Nanobody edits against a Rhodobacterales methyltransferase family protein

The target was a methyltransferase family protein from Rhodobacterales, possibly one domain of it.

Target sequence: MDASRLPPTDTVTRSYELYYDSGCYDRRYPGPNRATQRLVMDHLPPSGHVIDYGCGSGRYLLALRDRVGTAAGYDISPAAISLLRRKAAAFGWDDLAILGPDPADLDRHMAEFGPADVILCLFGVLGHIEEAAARQRALMQMRVLLRPGSGRLIVSVPNRLRRFRREQARAGIAARGLIHYRRVLGGTSVILPYQLYDPAGLADELGRAGFTLCEMRPESVLPESWLLHHPVLRGVERFLTPVCPARLGYGILAVAAP

Starting nanobody: QGQLVESGGGLVQPGGSLRLSCADAGDTFSRNSMAWYRQAPGKERELVARINSDGRTFYADFVKGRFTISRDNAKSTLYLQMNSLKPEDTAMYYCARRDRDPEGYRLSLYWGQGTRVTVSA

The two are predicted to dock like this:
């Protein structure tokens, strides 16, 4: 057996590296989901401290640059971090902390700047952590990073009741929503793990990590990539979202207290 | 420890004003975000105001409207104009430069020695 032909030890990291390097991420998701951003703004105190866990190239962080007093982005992808740095420089945002891949960077950031008022774990980042124990460790770290009492985690995950139904059937009921799906990144086909959730499953994972659930809502009714690129569909979505329960949303969005 | 020297603190009556200054002897003042922090006895150090290298400003909620942060890049000097002072503003005030590490990945704070502000009830 030739060890040089074994896949990298972190397939998720390498897959996202290819995705960011290709430019596909930024073309597909040029800006934040409007409803999700509004929820973030509702929970972020003026000049508050925000940490974006799994920040990518800064989809949500960059939109917050004029509202926050202290900000950090954490990601395991060097390509994402390099893109975030370039974008922050282009906006003249010279005091954004850019952290990772070592999660200890987050602990050092808190030691320097104090606990966060809001931690974002958006865009299905939690679901791309394949191992349940690793997801729990990440959630427990995020809880420690939050200001006691007033801090809030805002998390979004894919809704297993709406998404990837074929892949779920293929994986079987024993997989409990863990799938592996194909994505073409920069002309290269990759297989990604993804933990899908229903509302009860997300609430359970948050509760086991020590969070108290404050609210849960649909992130969107229509596919998010459609809403970002089509103003008419954003209008349709605004009409649908108030009447859609979380279990019927395209994604699930939750707010939790440490 | 370092090249940041604060001045302008003192004793003032409630409702009064003070202007704090922070001289940065380093060469990189104009490229860095600068901030004022404060620490009251028994409390954690907290952000008061920040000003980016391009002049954009941010204020903690408790001081918005009463304090004004500004910078003079030609003199490498940071200012905090403090008006309508309250006894709650009594603290040691620190100038901070938000430095990036050489690789540009992390942010840390470089601190001055502080200047004391006392608002006597």
């Amino acid at each position: 057996m030739d060890a040089s032909r074994l896949p990298p030890t972190d397939t998720v990291t390498r897959s996202y590296e290819l995705y960011y390097d290709s430019g596909c991420y930024d073309r597909r998701y040029p800006g934040p989901n409007r409803a999700t951003q509004r929820l973030v703004m509702d929970h972020l105190p003026p000049s508050g401290h925000v940490i974006d866990y799994g920040c990518g190239s800064g989809r949500y962080l960059l939109a917050l640059r004029d509202r926050v007093g202290t900000a950090a982005g954490y990601d395991i992808s060097p390509a994402a971090i390099s893109l975030l740095r370039r974008k922050a420089a282009a906006f003249g945002w010279d005091d954004l902390a850019i952290l990772g891949p070592d999660p200890a960077d987050l602990d050092r950031h808190m030691a320097e700047f104090g606990p966060a008022d809001v931690i974002l774990c958006l865009f299905g980042v939690l679901g791309h952590i394949e191992e349940a124990a690793a997801r729990q460790r990440a959630l427990m770290q995020m809880r420690v990073l939050l200001r006691p009492g007033s801090g809030r985690l805002i998390v979004s995950v894919p809704n297993r009741l709406r998404r990837f139904r074929r892949e779920q059937a293929r994986a079987g009921i024993a997989a409990r929503g863990l799938i592996h799906y194909r994505r073409v990144l920069g002309g290269t086909s990759v297989i990604l793990p993804y933990q899908l959730y229903d509302p009860a499953g997300l609430a359970d994972e948050l509760g086991r990590a020590g969070f108290t659930l404050c609210e849960m809502r649909p992130e969107s009714v229509l596919p998010e990539s459609w809403l970002l690129h089509h103003p008419v569909l954003r209008g349709v979505e605004r009409f649908l979202t108030p009447v859609c329960p979380a279990r019927l949303g395209y994604g699930i969005l939750a707010v939790a207290a440490p | 420890q370092g090249q940041l020297v604060e001045s302008g603190g003192g004793l003032v009556q409630p409702g009064g004003s003070l202007r704090l200054s922070c001289a940065d002897a380093g060469d990189t003042f104009s490229r860095n975000s600068m901030a004022w922090y404060r620490q009251a006895p028994g409390k954690e150090r907290e952000l008061v105001a920040r000003i980016n290298s391009d002049g954009r400003t941010f204020y903690a909620d408790f001081v918005k409207g009463r304090f004004t942060i500004s910078r003079d890049n030609a003199k490498s000097t940071l200012y905090l104009q403090m008006n309508s002072l309250k006894p709650e503003d009594t603290a040691m005030y620190y100038c901070a430069r938000r430095d990036r590490d050489p690789e540009g990945y992390r942010l840390s704070l470089y601190w001055g020695q502080g200047t004391r502000v006392t608002v006597s009830a």

All structures and outcomes here were computed, and none was measured in an experiment.

1. R56K changed a CDR2 arginine that formed a salt bridge with the target's Asp66, hydrogen-bonded to its backbone at Phe91 and Gly92, and sat near its like-charged Arg65. The predicted hold on the target stayed about as it was, so the starting design remained the parent, the best design so far. Lysine kept only the salt bridge, and binder Arg98 stopped packing against target Asp95. Relief from repulsion may have offset the lost contacts.

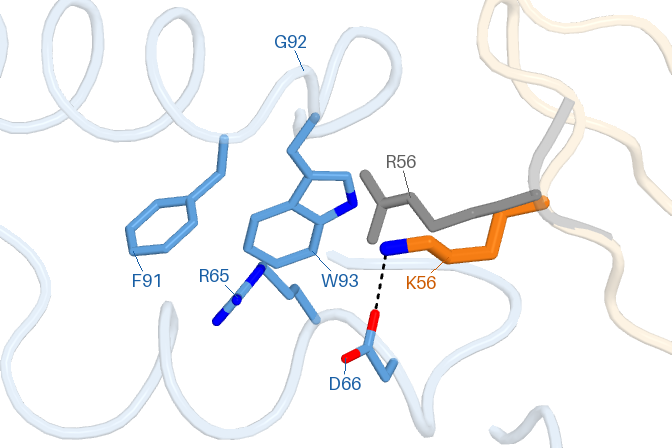
R56K near target Arg65, Asp66, Phe91 and Gly92, with the old side chain gray, the new one orange and target residues blue. Throughout, dashed lines are the polar contacts of just the one model drawn; some don't hold up in repeat predictions, and the text doesn't count them.

2. L107I replaced a CDR3 leucine nestled against target Asp95, Leu96, Ala97 and Phe113. The variant was predicted to be a poorer binder than the parent and was dropped. It could not be placed reliably on the target. Isoleucine is similarly hydrophobic but branches closer to the backbone, so shape probably mattered here.

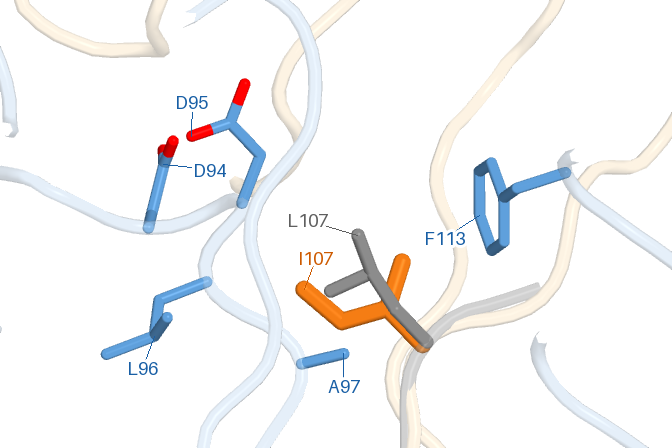
L107I with target Asp95, Leu96, Ala97 and Phe113.

3. D54T removed a charge from a CDR2 position that only grazed target Phe91 and Gly92. The computed effect on binding was neutral, and the parent stayed. Threonine made no lasting contact, consistent with a peripheral position. Elsewhere, binder Tyr105 gained packing against target Ile98, while binder Arg98 lost its packing against target Asp95.

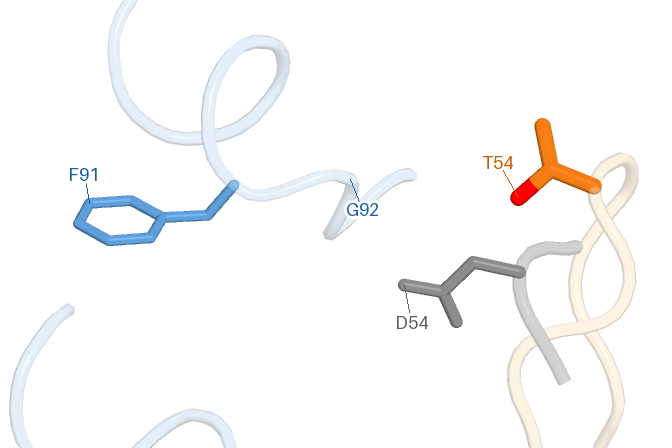
D54T beside target Phe91 and Gly92.

4. G104D added a side chain where a CDR3 glycine brushed target Arg85. The model suggested lower affinity than before, and the edit was discarded. No dependable pose emerged, despite the nearby opposite charge. The loop may have needed glycine's small size or backbone freedom to position binder Tyr105, whose backbone paired with that of target Ile98.

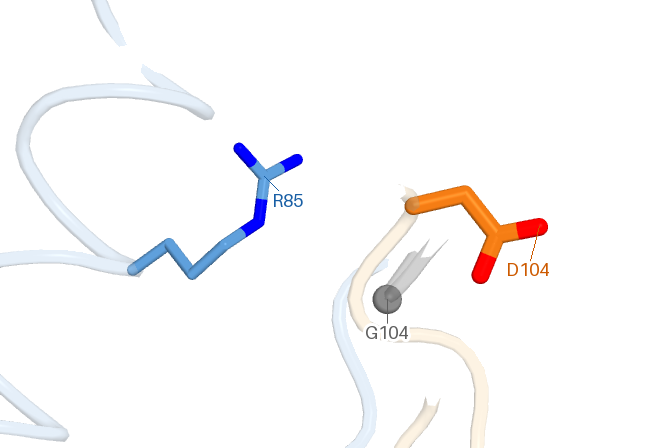
G104D laid onto the parent's pose, with target Arg85.

5. M34I altered a CDR1 methionine that had no consistent contact with the target. The modelled hold became tighter, and this variant became the parent. Isoleucine made no steady contact either, although binder Tyr105 gained packing against target Ile98. That packing had also appeared in the neutral step 3, so the contacts did not clearly explain the gain. Better support of the loops from within the nanobody was one possibility.

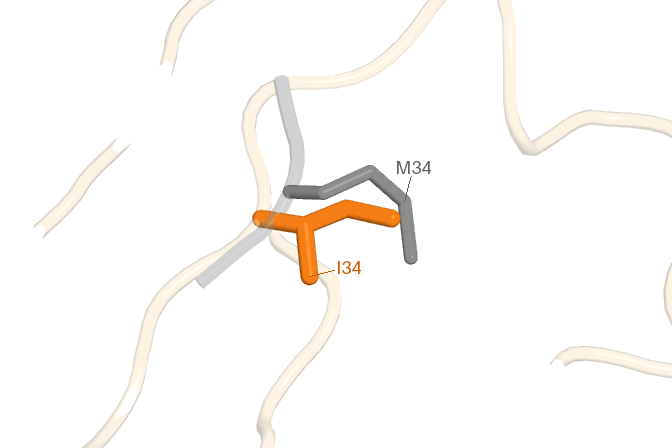
M34I, with no target residue close enough to draw.

6. F58W enlarged a CDR2 aromatic residue that, in the current parent, rested against target Asp66. The result was predicted to be a far better binder and became the parent, carrying M34I+F58W. Tryptophan packed against target Gly48, Val68 and Gly69 and hydrogen-bonded to the backbone of target Arg67. Binder Arg50 also gained a hydrogen bond to the backbone of target Arg65, while giving up packing against target Asp95. Glycines leave the main chain accessible, which probably suited a broad indole ring with an NH donor that phenylalanine lacks.

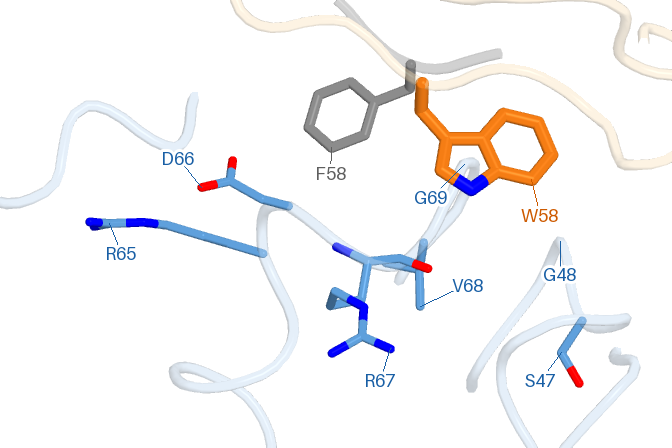
F58W with target Gly48, Asp66, Arg67, Val68 and Gly69.

7. L109M changed a CDR3 leucine that lay against target Glu112 and Phe113 and hydrogen-bonded to that glutamate through its own backbone. The predicted effect on binding was strongly detrimental, so the parent was kept. Methionine found no stable contact. Binder Asn52 also lost its packing against target Asp94, and binder Arg56 and Arg106 lost hydrogen bonds to the target backbone at Gly92 and Gly100, respectively. A flexible, unbranched chain may have anchored this edge less well.

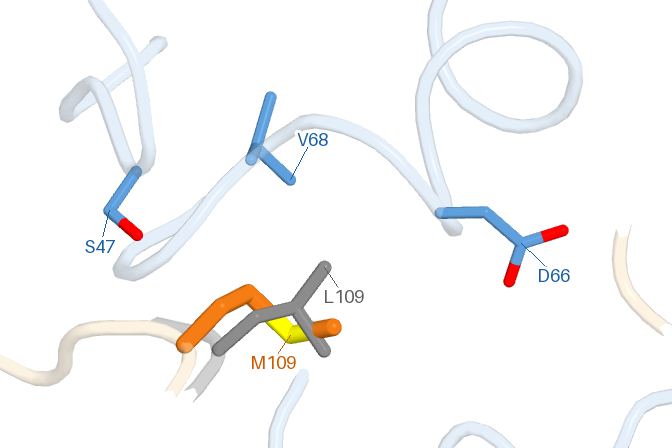
L109M with the parent laid onto the variant's pose, showing target Ser47, Asp66 and Val68.

8. N32D put a negative charge at a CDR1 position in marginal contact with target Asp94. The model put affinity far lower than before, and the edit was dropped. It gave no trustworthy placement for the binder. Since asparagine and aspartate are nearly the same size, repulsion from the target's aspartate was a likely cause.

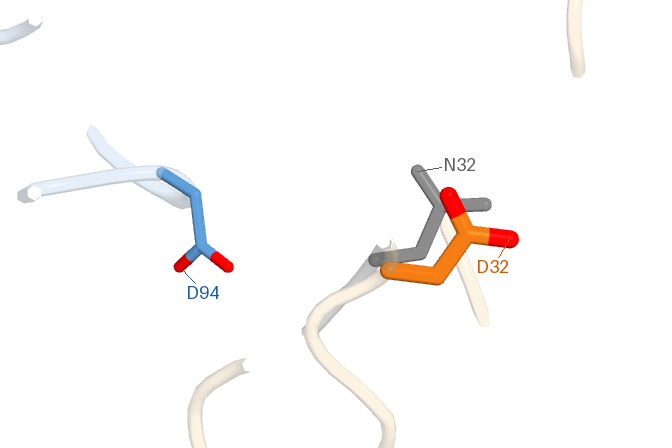
N32D laid onto the parent's pose, with target Asp94.

9. R31K exchanged a CDR1 arginine that only skimmed target Asp94. The expected hold on the target was essentially unchanged, and the parent stayed. Lysine made the same glancing contact. It preserved the positive charge, and arginine's particular geometry apparently added little here.

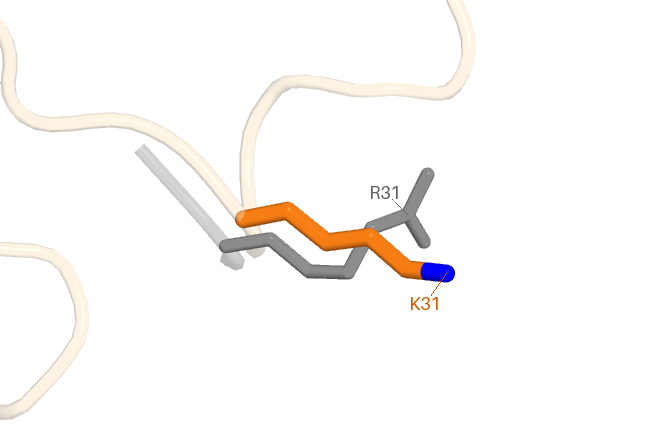
R31K, with no target residue near enough to show.

10. L109Y placed an aromatic ring at the CDR3 leucine that contacted target Glu112 and Phe113. Against the parent, this was predicted to give a far poorer binder, and it was set aside. Its pose was uncertain. Together with the methionine result, this suggested that the site favored leucine's compact, branched shape over a longer or bulkier side chain.

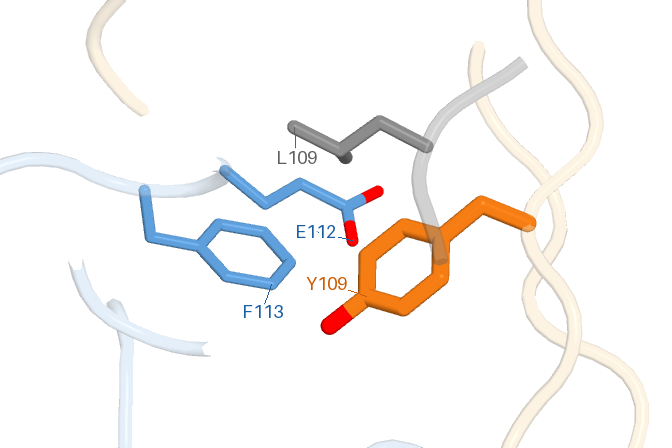
L109Y beside target Glu112 and Phe113.

11. N52E replaced a CDR2 asparagine that leaned on target Asp94. The computed effect on binding was severely unfavorable, and asparagine was retained. The model settled on no convincing complex. Glutamate probably brought both excess length and a repelling charge up against the target's aspartate.

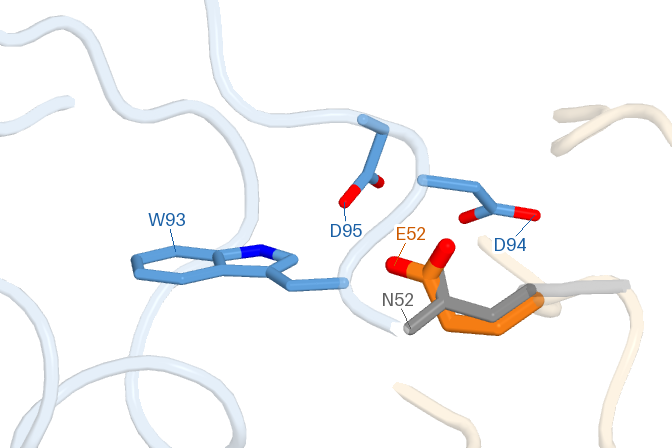
N52E laid onto the parent's pose, with target Trp93, Asp94 and Asp95.

12. S53D changed a CDR2 serine that hydrogen-bonded to target Asp94 through both its backbone and its side chain. Modelled affinity fell far below the parent's, so the edit was not kept. The binder adopted a different pose, in which the new aspartate had no regular partner. Replacing a hydroxyl donor with a carboxylate likely turned attraction into repulsion.

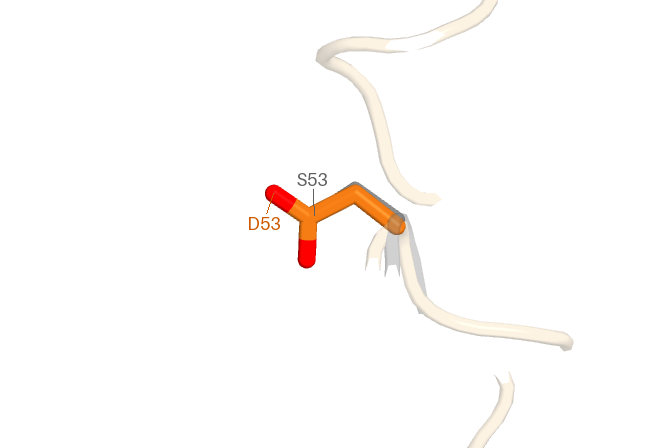
S53D with the parent laid onto the variant's pose and no target residue within drawing range.

13. S33Y enlarged a CDR1 serine that sat against target Asp95 and hydrogen-bonded to it. The predicted hold was much looser, and the parent stood. No reliable pose was obtained. Tyrosine also has a hydroxyl, but carries it at the end of a ring that probably could not fit this close approach.

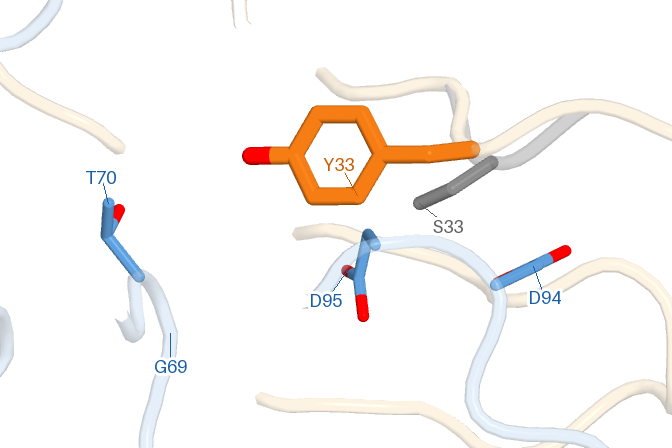
S33Y laid onto the parent's pose, with target Gly69, Thr70, Asp94 and Asp95.

14. R98K replaced a CDR3 arginine that formed a salt bridge with target Asp95 and hydrogen bonds with target Thr70 and the Gly69 backbone. The variant was predicted to be a much poorer binder and was discarded. In an altered pose, lysine kept the salt bridge, packed against target Gly69 and Asp95, and bonded to the target backbone at Val68 and Gly69, but the Thr70 bond was gone. Charge alone seemed insufficient, perhaps because arginine's broad guanidinium group held several partners in the parent's arrangement.

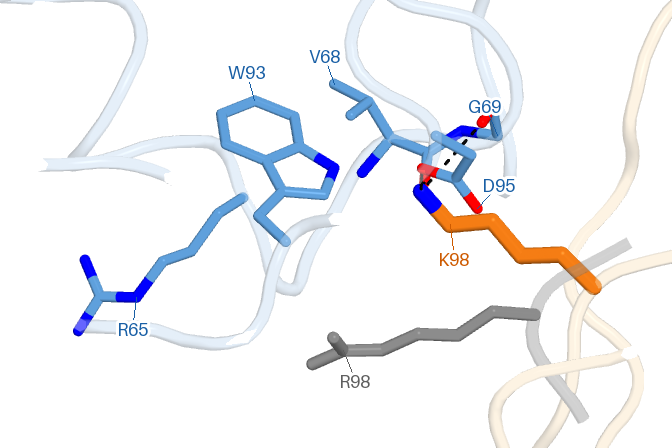
R98K with the parent laid onto the variant's pose, showing target Val68, Gly69 and Asp95.

15. N52T put another neutral polar residue in place of the CDR2 asparagine resting on target Asp94. The modelled effect on binding was highly detrimental, and the parent was kept. The pose changed, with threonine lying against target Gly92 instead. Charge could not account for both this result and N52E, so asparagine's shape and amide group probably mattered.

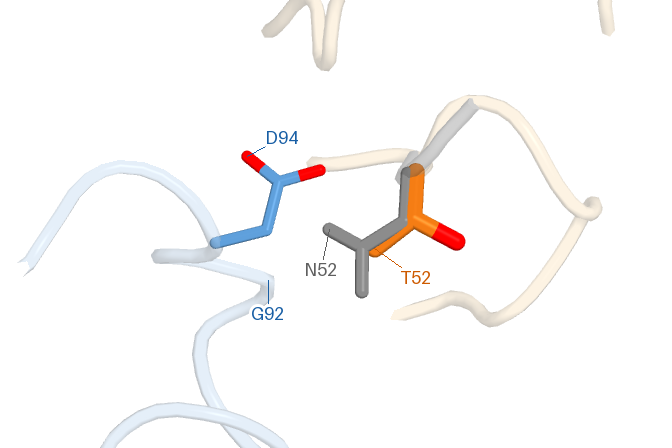
N52T with the parent laid onto the variant's pose, showing target Gly92 and Asp94.

16. R100F swapped a CDR3 arginine that hydrogen-bonded to the target backbone at Asp94 and Leu96. The model suggested much lower affinity, and the edit was dropped. The binder's placement was left unresolved. A phenyl ring cannot donate those hydrogen bonds, and losing a positive charge beside an acidic loop likely added to the cost.

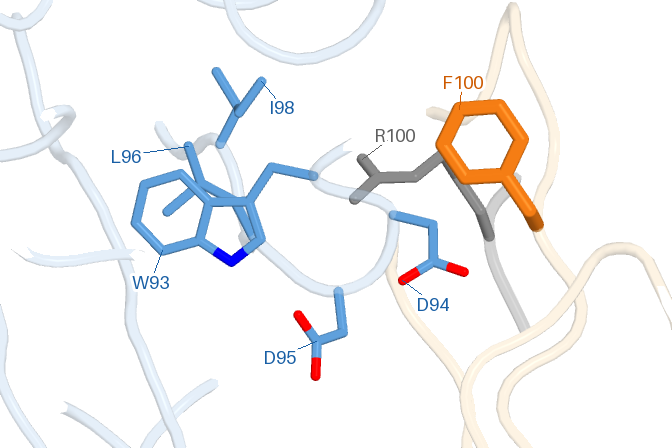
R100F laid onto the parent's pose, with target Asp94, Asp95 and Leu96.

17. S53R introduced a positive charge at the CDR2 serine that hydrogen-bonded to target Asp94. The computed hold was far looser than the parent's, and serine stayed. The binder moved to another pose, where arginine made no persistent contact. With both charges faring badly here, a small side chain able to hydrogen-bond at close range seemed to be the requirement.

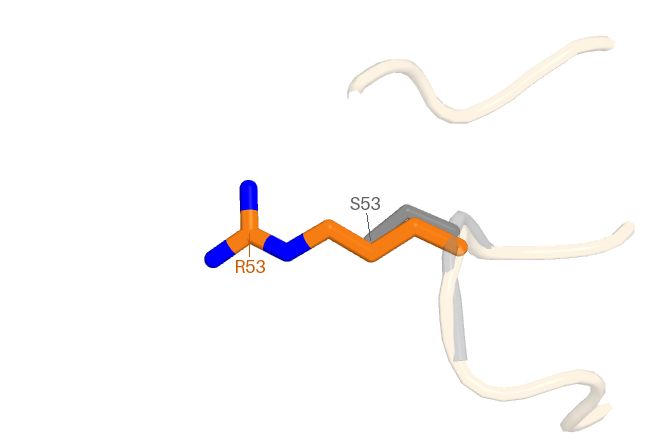
S53R with the parent laid onto the variant's pose and no target residue close enough to draw.

The best design overall carried M34I+F58W and was predicted to bind far better than the start, with a confidently modelled interface.

Final nanobody: QGQLVESGGGLVQPGGSLRLSCADAGDTFSRNSIAWYRQAPGKERELVARINSDGRTWYADFVKGRFTISRDNAKSTLYLQMNSLKPEDTAMYYCARRDRDPEGYRLSLYWGQGTRVTVSA

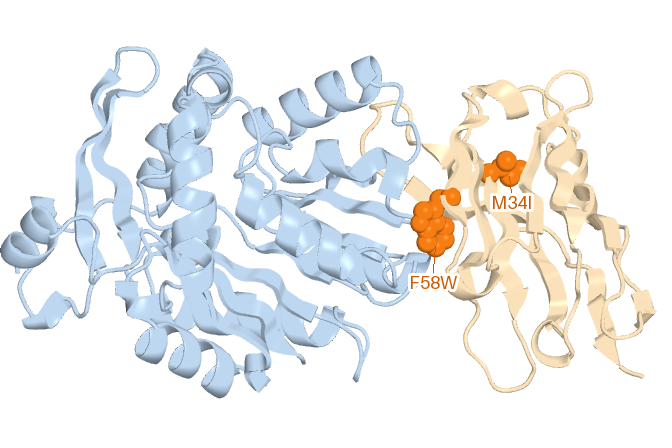
The final complex, with the target pale blue, the binder pale orange and the side chains that differ from the start as orange spheres.

For this target, the predictions favored surrounding its acidic loop residues Asp94 and Asp95 with closely fitted hydrogen-bond donors. On the binder, that meant small serines at 33 and 53, asparagine at 52, and arginines at 98 and 100. They also favored tryptophan at binder position 58, against the target's Gly48 and Arg67 to Gly69, and isoleucine at binder position 34, away from direct contact. In CDR3, leucines at 107 and 109 suited the surface around target Phe113, and glycine was preferred to aspartate at 104. Binder Arg50, Tyr105 and Arg106 also contributed contacts, but were never varied.

Binder positions 31, 54 and 56 tolerated the modest edits tried. The predictions argued against acidic residues near target Asp94, large side chains in place of the two serines, and even conservative swaps at binder Asn52, Arg98, Leu107 and Leu109.